Client: A lone cysteine sits at the end of a helix in this site, beside a short strand. The target is a PqqD family protein from Paenibacillaceae: MWKCANHTEAVEMDGEWIVLDAEKYLITKLNEVGGWIYARIQAGDGLDRLAQAMIDEYGISEEQARNDILVFAAQLIDCGLIENVA

The starting binder is an antibody Fv, numbered sequentially along each chain: VH: QVQLQESGPGLVKPSETLSLTCAVSGYNESEGLFWGWIRQPPGKGLEWIGSIAYYEMIMYNPSLKSRVTISVDTSKNQFSLKLSSVTAADTAVYYCAGFSLSEEPSDNWGQGTLVTVSS VL: QSVLTQPPSVSAAPGQKVTISCSGSSSNFGSSTVSWYQQLPGTAPKLLIYDNNKRPSGIPDRFSGSKSGTSATLGITGLQTGDEADYYCGTGSRGLTAVFGGGTKLEIK

The two are predicted to dock like this:
Amino acid sequence: MWKCANHTEAVEMDGEWIVLDAEKYLITKLNEVGGWIYARIQAGDGLDRLAQAMIDEYGISEEQARNDILVFAAQLIDCGLIENVA
Amino acid sequence: QVQLQESGPGLVKPSETLSLTCAVSGYNESEGLFWGWIRQPPGKGLEWIGSIAYYEMIMYNPSLKSRVTISVDTSKNQFSLKLSSVTAADTAVYYCAGFSLSEEPSDNWGQGTLVTVSS
Amino acid sequence: QSVLTQPPSVSAAPGQKVTISCSGSSSNFGSSTVSWYQQLPGTAPKLLIYDNNKRPSGIPDRFSGSKSGTSATLGITGLQTGDEADYYCGTGSRGLTAVFGGGTKLEIK
Repeated sequence: MWKCANHTEAVEMDGEWIVLDAEKYLITKLNEVGGWIYARIQAGDGLDRLAQAMIDEYGISEEQARNDILVFAAQLIDCGLIENVA
Repeated sequence: QVQLQESGPGLVKPSETLSLTCAVSGYNESEGLFWGWIRQPPGKGLEWIGSIAYYEMIMYNPSLKSRVTISVDTSKNQFSLKLSSVTAADTAVYYCAGFSLSEEPSDNWGQGTLVTVSS
Repeated sequence: QSVLTQPPSVSAAPGQKVTISCSGSSSNFGSSTVSWYQQLPGTAPKLLIYDNNKRPSGIPDRFSGSKSGTSATLGITGLQTGDEADYYCGTGSRGLTAVFGGGTKLEIK
């Protein structure tokens, strides 16, 4: 489903997540939840595994988890931080 | 129909912090919008300052990053800009804007507010 | 100084056509798409073109865009006096335009 873009590196510091885009020279900050999602995408989780993990971690419905993940993934793709993989 | 309105002081002294708020109405949270700050010095071009999205994902213009704070208050449908340590070079019209990721993207801009940095 | 280069001005007569160029580098135009914005005097910018060549709803087809390599072009045909404005290219996406050109003033003479 998704992979992190080749020119990005993520660092967690003091509860903040910072994603550096060396190709576009962009700096992106994420809160705790955004960073958690990003880290699972980096580890190779697809939509189904990520949604289940959000249900387990945050106690939200499957429908809400899937919708929020898809919206955020679209935003991450738009910013060039992750890519769709065939 | 999303509507945006900037507010904040129009005059800021050098070395102080410029602070602006953008009030948003007509927003549907499921649309996946980006909210941004863009400025334009008088007679010059547009400069992106930074943007905010889901999970407080915030992106900054690297040339300004050390001085910029962007935040959101979802309970008030507002997002804010703080730019610290201002100089005369920060004098500009400041716009807030919303950008949709839908298949028919649209942009919605505030009217802009002039902020002058002067003693 | 802008990282995207546009001519400072162009002019043409009503009914004619004009093109406005936008040049970048592989680092700022590589995998990014181009957007174009119109700024009428005293107003906020308005999106004209996104994803290189697509028009938002309400933008007439006399506005067109293209991108090839590190160069992009805005085309305007059937020029009207109301087209007199500043035009900006920007690189990025639908939700994020991170780099703007210096702007081109279009005069209708």

Consultant: Heavy and light positions are the binder's; all others are the target's. Initially, heavy CDR-H2 runs along the strand at K29 and meets the helices around G34 and Q75, while light CDR-L3 touches D78, next to that cysteine, C79. Every structure and binding outcome here is computed, not measured.

Client: In which direction do heavy Y55R and M59H push binding?

Consultant: Sharply downward, by prediction. Heavy Y55 originally rests against V33, G34, I37 and F72, and heavy M59 against T28 and C79. The mutant has no reliable pose, and either mutation could be responsible.

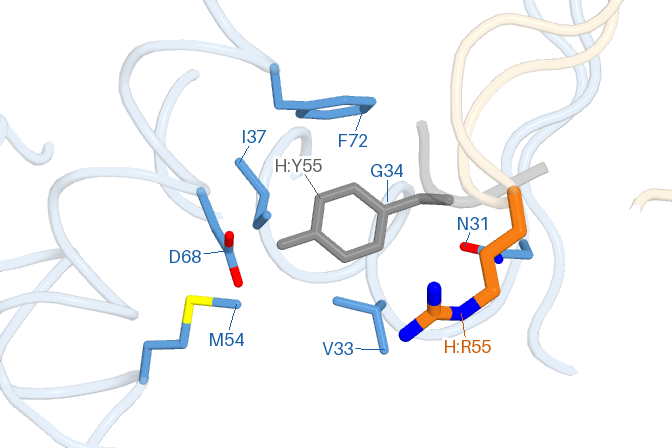
Heavy Y55R near V33, I37 and F72, with the old side chain gray, the new one orange and target residues blue. Here and below, any dashes link polar atoms that lie close in one sampled model; the discussion ignores those that don't recur across predictions.

Client: Is heavy I58T with light G92K an upgrade?

Consultant: Yes, a large predicted upgrade, and the new running best. Heavy 58 keeps its backbone hydrogen bond to K29, and light K92 only grazes D78, which glycine does not reach. Some contacts elsewhere disappear, so the interface doesn't readily explain the gain.

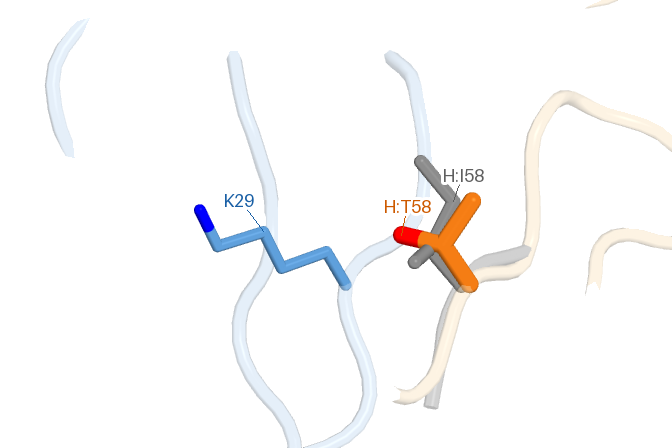
Heavy I58T beside K29.

Client: Does heavy Y55R alone weaken or strengthen binding?

Consultant: It greatly weakens predicted binding. The tyrosine's nonpolar contacts and backbone bond to N31 give way to no dependable pose. That greasy patch probably accommodates a charge poorly.

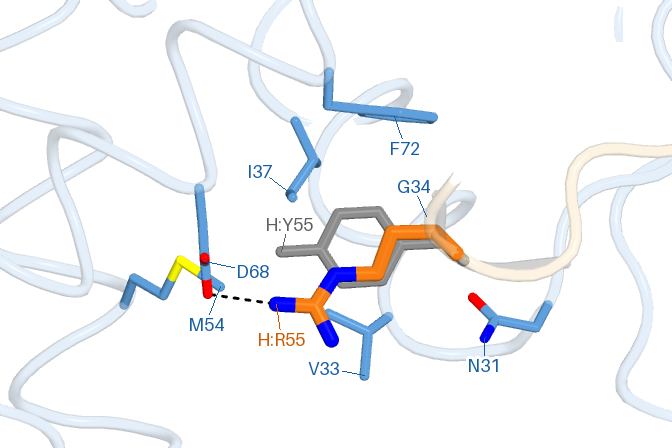
Heavy Y55R near N31, V33, I37 and F72.

Client: Say we engineered in heavy Y55M and M57N. Gain, loss, or no real change?

Consultant: A large predicted loss, with no settled pose. Besides the ring, this removes the methionine lying against T28, L30, F72 and Q75. Both shrink the nonpolar surface, so I can't apportion blame.

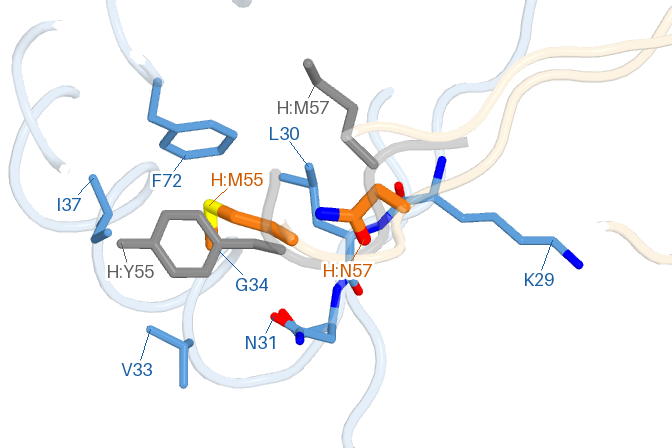
Heavy Y55M and M57N laid onto the earlier pose, near L30, V33 and F72.

Client: Which way do heavy Y55R and T58S push binding?

Consultant: Far downward in the predictions, again without a trustworthy pose. The arginine does that alone, so we learn little about serine opposite K29.

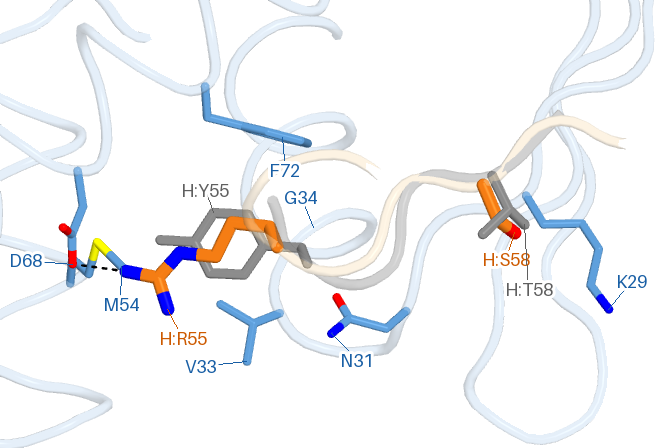
Heavy Y55R and T58S near K29, V33 and F72.

Client: Are heavy Y54R and T58I an upgrade?

Consultant: No, more of a predicted sidegrade. Arginine keeps the tyrosine's V71 and F72 contacts and backbone bond to Q75, trading packing on Q75 for a salt bridge to D68. Isoleucine still bonds to K29 through its backbone. Opposing effects could be cancelling.

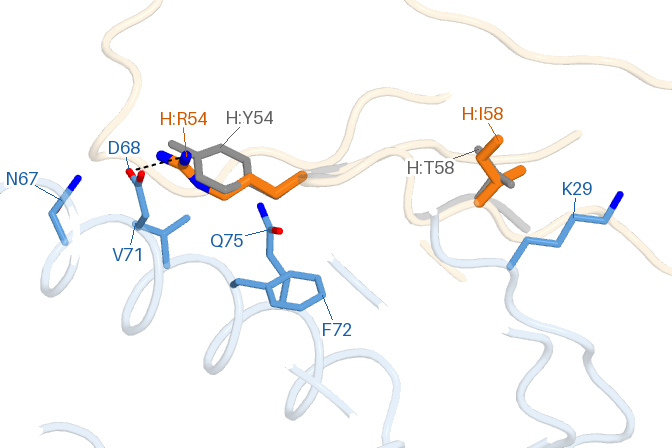
Heavy Y54R and T58I near K29, D68, V71 and Q75.

Client: Does light R94W weaken or strengthen binding?

Consultant: Neither; predicted binding is steady. A glancing touch on D78 becomes packing against L26, apparently worth little.

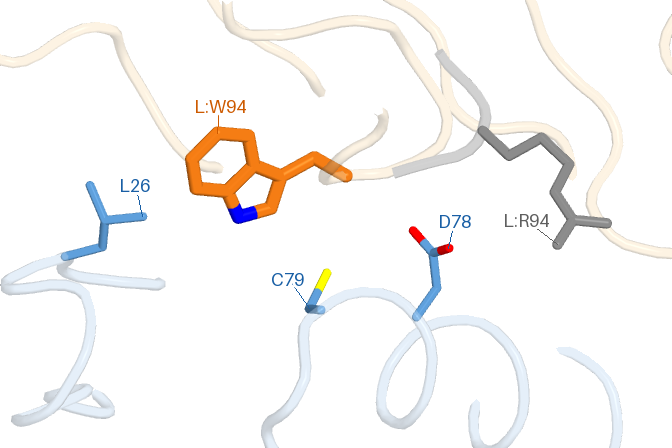
Light R94W near L26 and D78, with the old binder laid onto the new pose.

Client: Say we introduced heavy G32M and light S27Q. Gain, loss, or no real change?

Consultant: No real change is expected. Heavy 32 loses its faint contact with V71 and Q75, and light 27, which brushes E23 through Y25, now brushes only Y25. Both look peripheral.

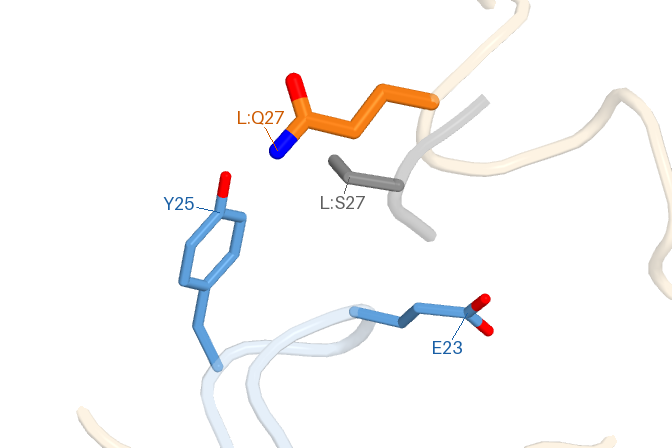
Light S27Q near E23 and Y25.

Client: In which direction do heavy F34P and Y55D move binding?

Consultant: Steeply downward, as modelled, leaving no credible pose. The rings covering Q75, D78 and C79 and the V33 patch both go. Proline may distort CDR-H1, and aspartate is costly to bury; either might suffice.

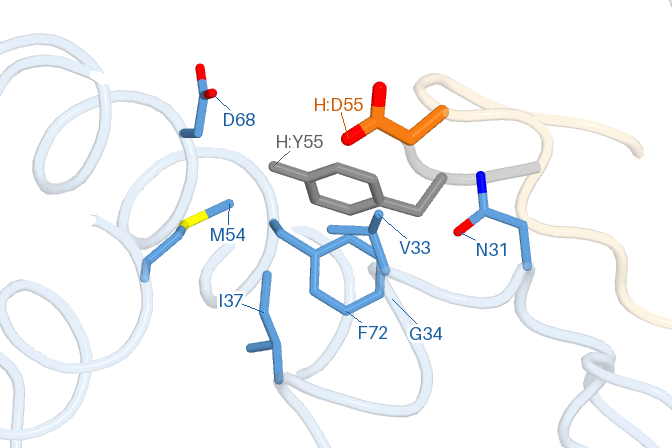
Heavy Y55D near V33, G34, I37 and F72.

Client: Is heavy Y54W an upgrade?

Consultant: No, a predicted downgrade. Tryptophan keeps V71 and Q75 but exchanges F72 for D68. Its broad double ring may fit awkwardly along this helix.

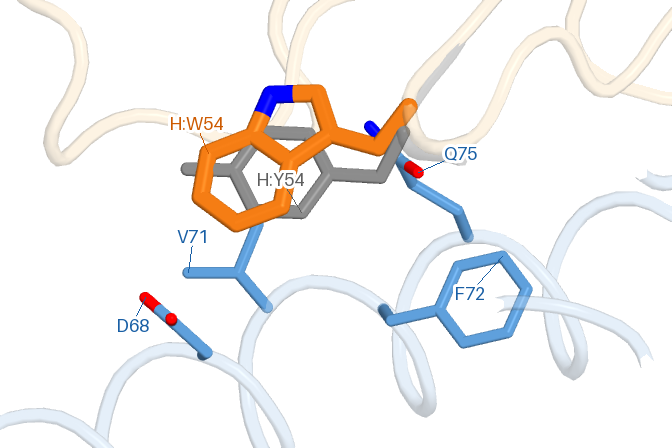
Heavy Y54W near D68, V71, F72 and Q75.

Client: Does heavy F99R weaken or strengthen binding?

Consultant: It strengthens predicted binding and becomes the running best. In CDR-H3, phenylalanine makes no steady target contact, whereas arginine forms a salt bridge with D78, the likely source of the gain. Heavy L33 also gains a backbone bond to Q75, while light G95 loses one to D78.

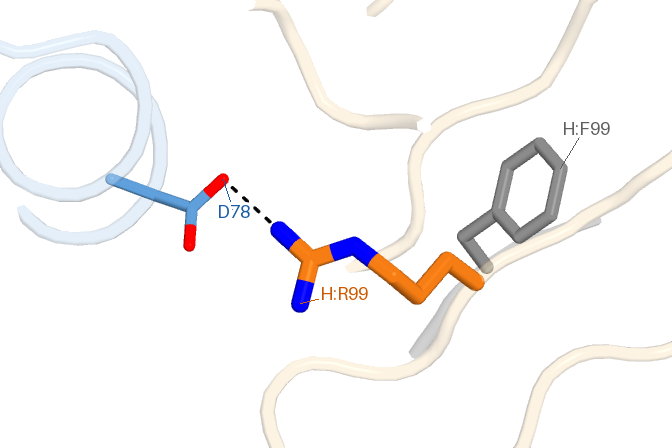
Heavy F99R beside D78.

Client: Suppose we add heavy Y54N and M59R. Gain, loss, or no real change?

Consultant: A predicted gain, and both join the running best. Asparagine gives up the ring's packing on D68, V71 and F72 but adds a hydrogen bond to Q75. Where methionine simply touches T28 and C79, arginine hydrogen-bonds to T28 and the C79 backbone. Light G95 also regains D78. Better polar pairing may explain it, though neither mutation is isolated.

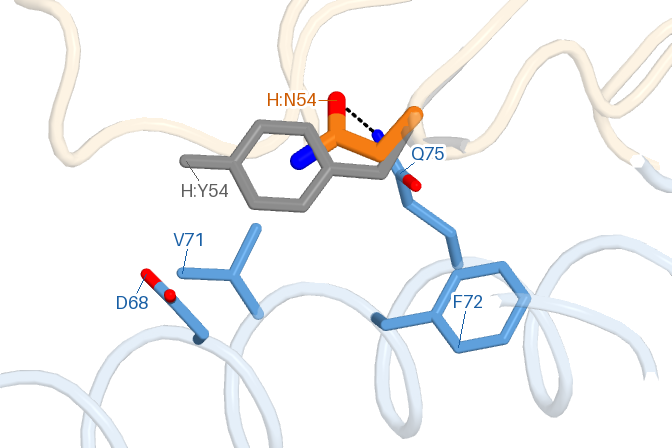
Heavy Y54N near V71, F72 and Q75.

Client: Where do heavy S30A and R59K push binding?

Consultant: Downward, by prediction. Lysine still touches T28 and C79 but makes neither hydrogen bond, suggesting that charge alone is insufficient. Heavy 30 loses only a faint touch on N67, though it could contribute.

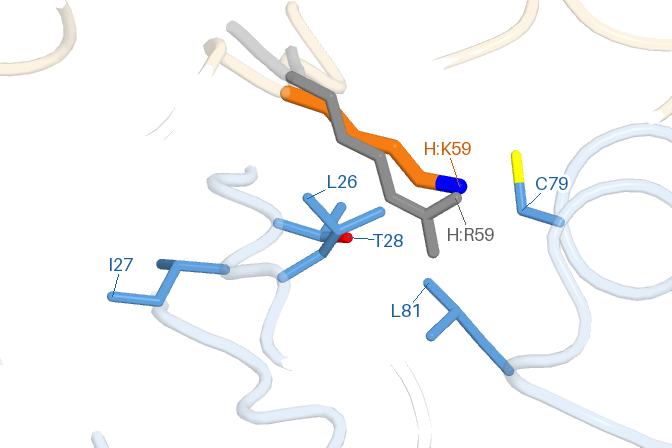
Heavy R59K near T28 and C79.

Client: Are heavy T58E and Y60K an upgrade?

Consultant: No, a predicted sidegrade. Glutamate keeps the backbone bond and adds packing against K29, without a salt bridge. Heavy 60 loses its marginal touch on K29.

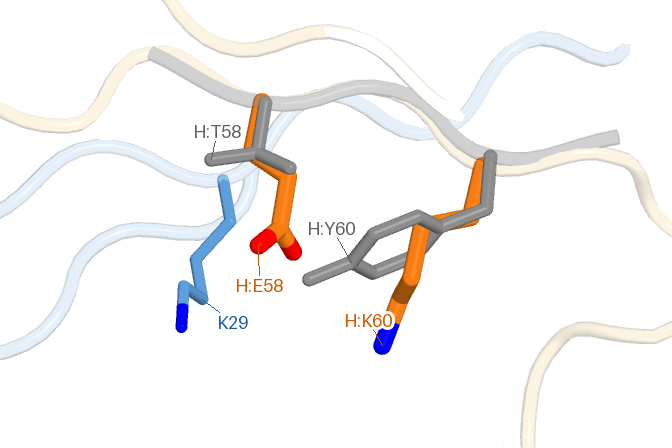
Heavy T58E and Y60K near K29.

Client: Do heavy R59L and light G95R weaken or strengthen binding?

Consultant: They weaken it greatly in the predictions. Leucine touches T28 and C79 but cannot replace arginine's hydrogen bonds. Light 95 trades its backbone bonds to D78 for mere packing, perhaps because that loop needs glycine's flexibility. Either loss could matter.

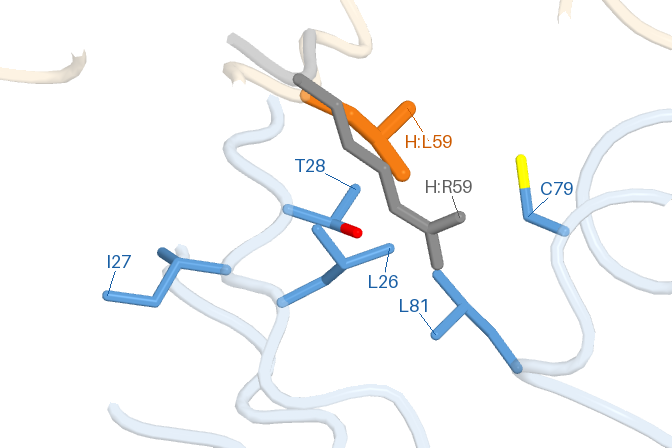
Heavy R59L near T28 and C79.

Client: Say we engineered in heavy R99H and light R94F. Gain, loss, or no real change?

Consultant: No real change is predicted. Histidine loses the D78 salt bridge, while phenylalanine keeps C79, adds T28 and removes a positive charge near K24. That relief may offset the missing bridge.

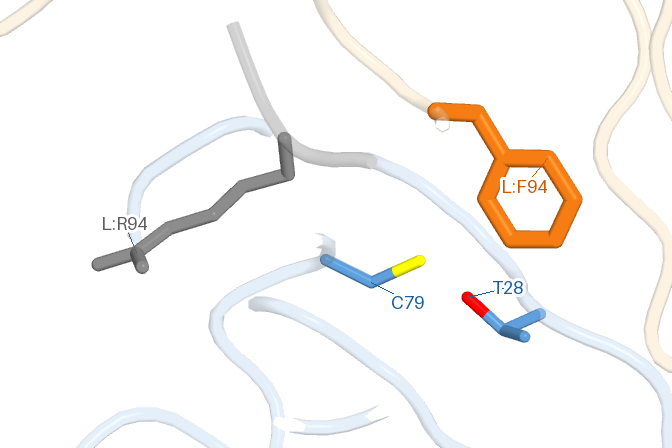
Light R94F near T28 and C79, with the old binder laid onto the new pose.

Client: In which direction does heavy Y55W push binding?

Consultant: Nowhere; predicted binding stays put. Tryptophan keeps the tyrosine's contacts and adds M54 and D68, while heavy R59 loses its bond to C79. The patch seems to accept either large aromatic.

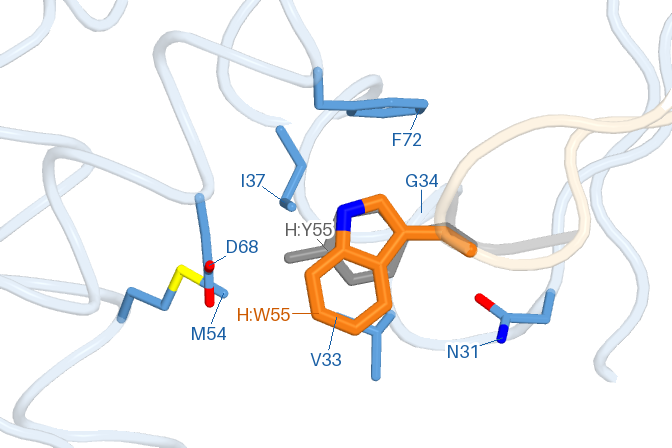
Heavy Y55W near V33, I37, M54, D68 and F72.

Client: Which design is best overall?

Consultant: The one carrying heavy Y54N, I58T, M59R and F99R with light G92K. Its modelled interface is confident, and its predicted binding is far better than at the start: VH: QVQLQESGPGLVKPSETLSLTCAVSGYNESEGLFWGWIRQPPGKGLEWIGSIANYEMTRYNPSLKSRVTISVDTSKNQFSLKLSSVTAADTAVYYCAGRSLSEEPSDNWGQGTLVTVSS VL: QSVLTQPPSVSAAPGQKVTISCSGSSSNFGSSTVSWYQQLPGTAPKLLIYDNNKRPSGIPDRFSGSKSGTSATLGITGLQTGDEADYYCGTKSRGLTAVFGGGTKLEIK

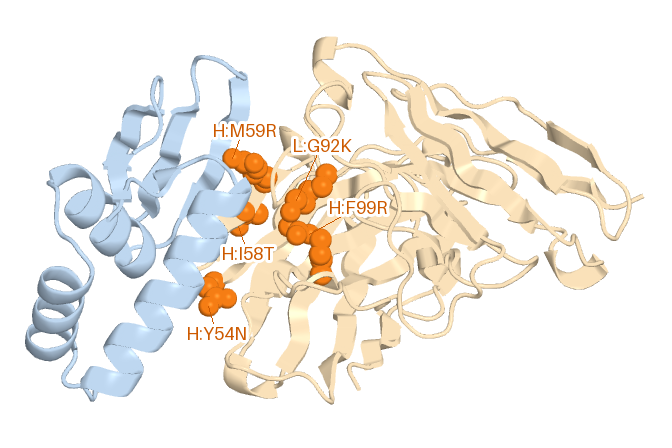
The final complex, with the target pale blue, the binder pale orange and side chains differing from the start as orange spheres.

Client: So what does this target want?

Consultant: The predictions favor a large aromatic at heavy 55, against V33, G34, I37 and F72, with nonpolar packing from heavy M57 and F34, although those two change only alongside heavy 55. Heavy 58 pairs with K29 through its backbone and appears to accept varied side chains.

Around that core, they favor polar partners: asparagine at heavy 54 for Q75, arginine at heavy 59 for T28 and the C79 backbone, and glycine at light 95 to bond with D78, each inferred from paired mutations. Arginine at heavy 99 helps opposite D78 but may be replaceable. They disfavor charged or nonaromatic residues at heavy 55, tryptophan at heavy 54, and combinations that strip the hydrogen bonds around D78 and C79.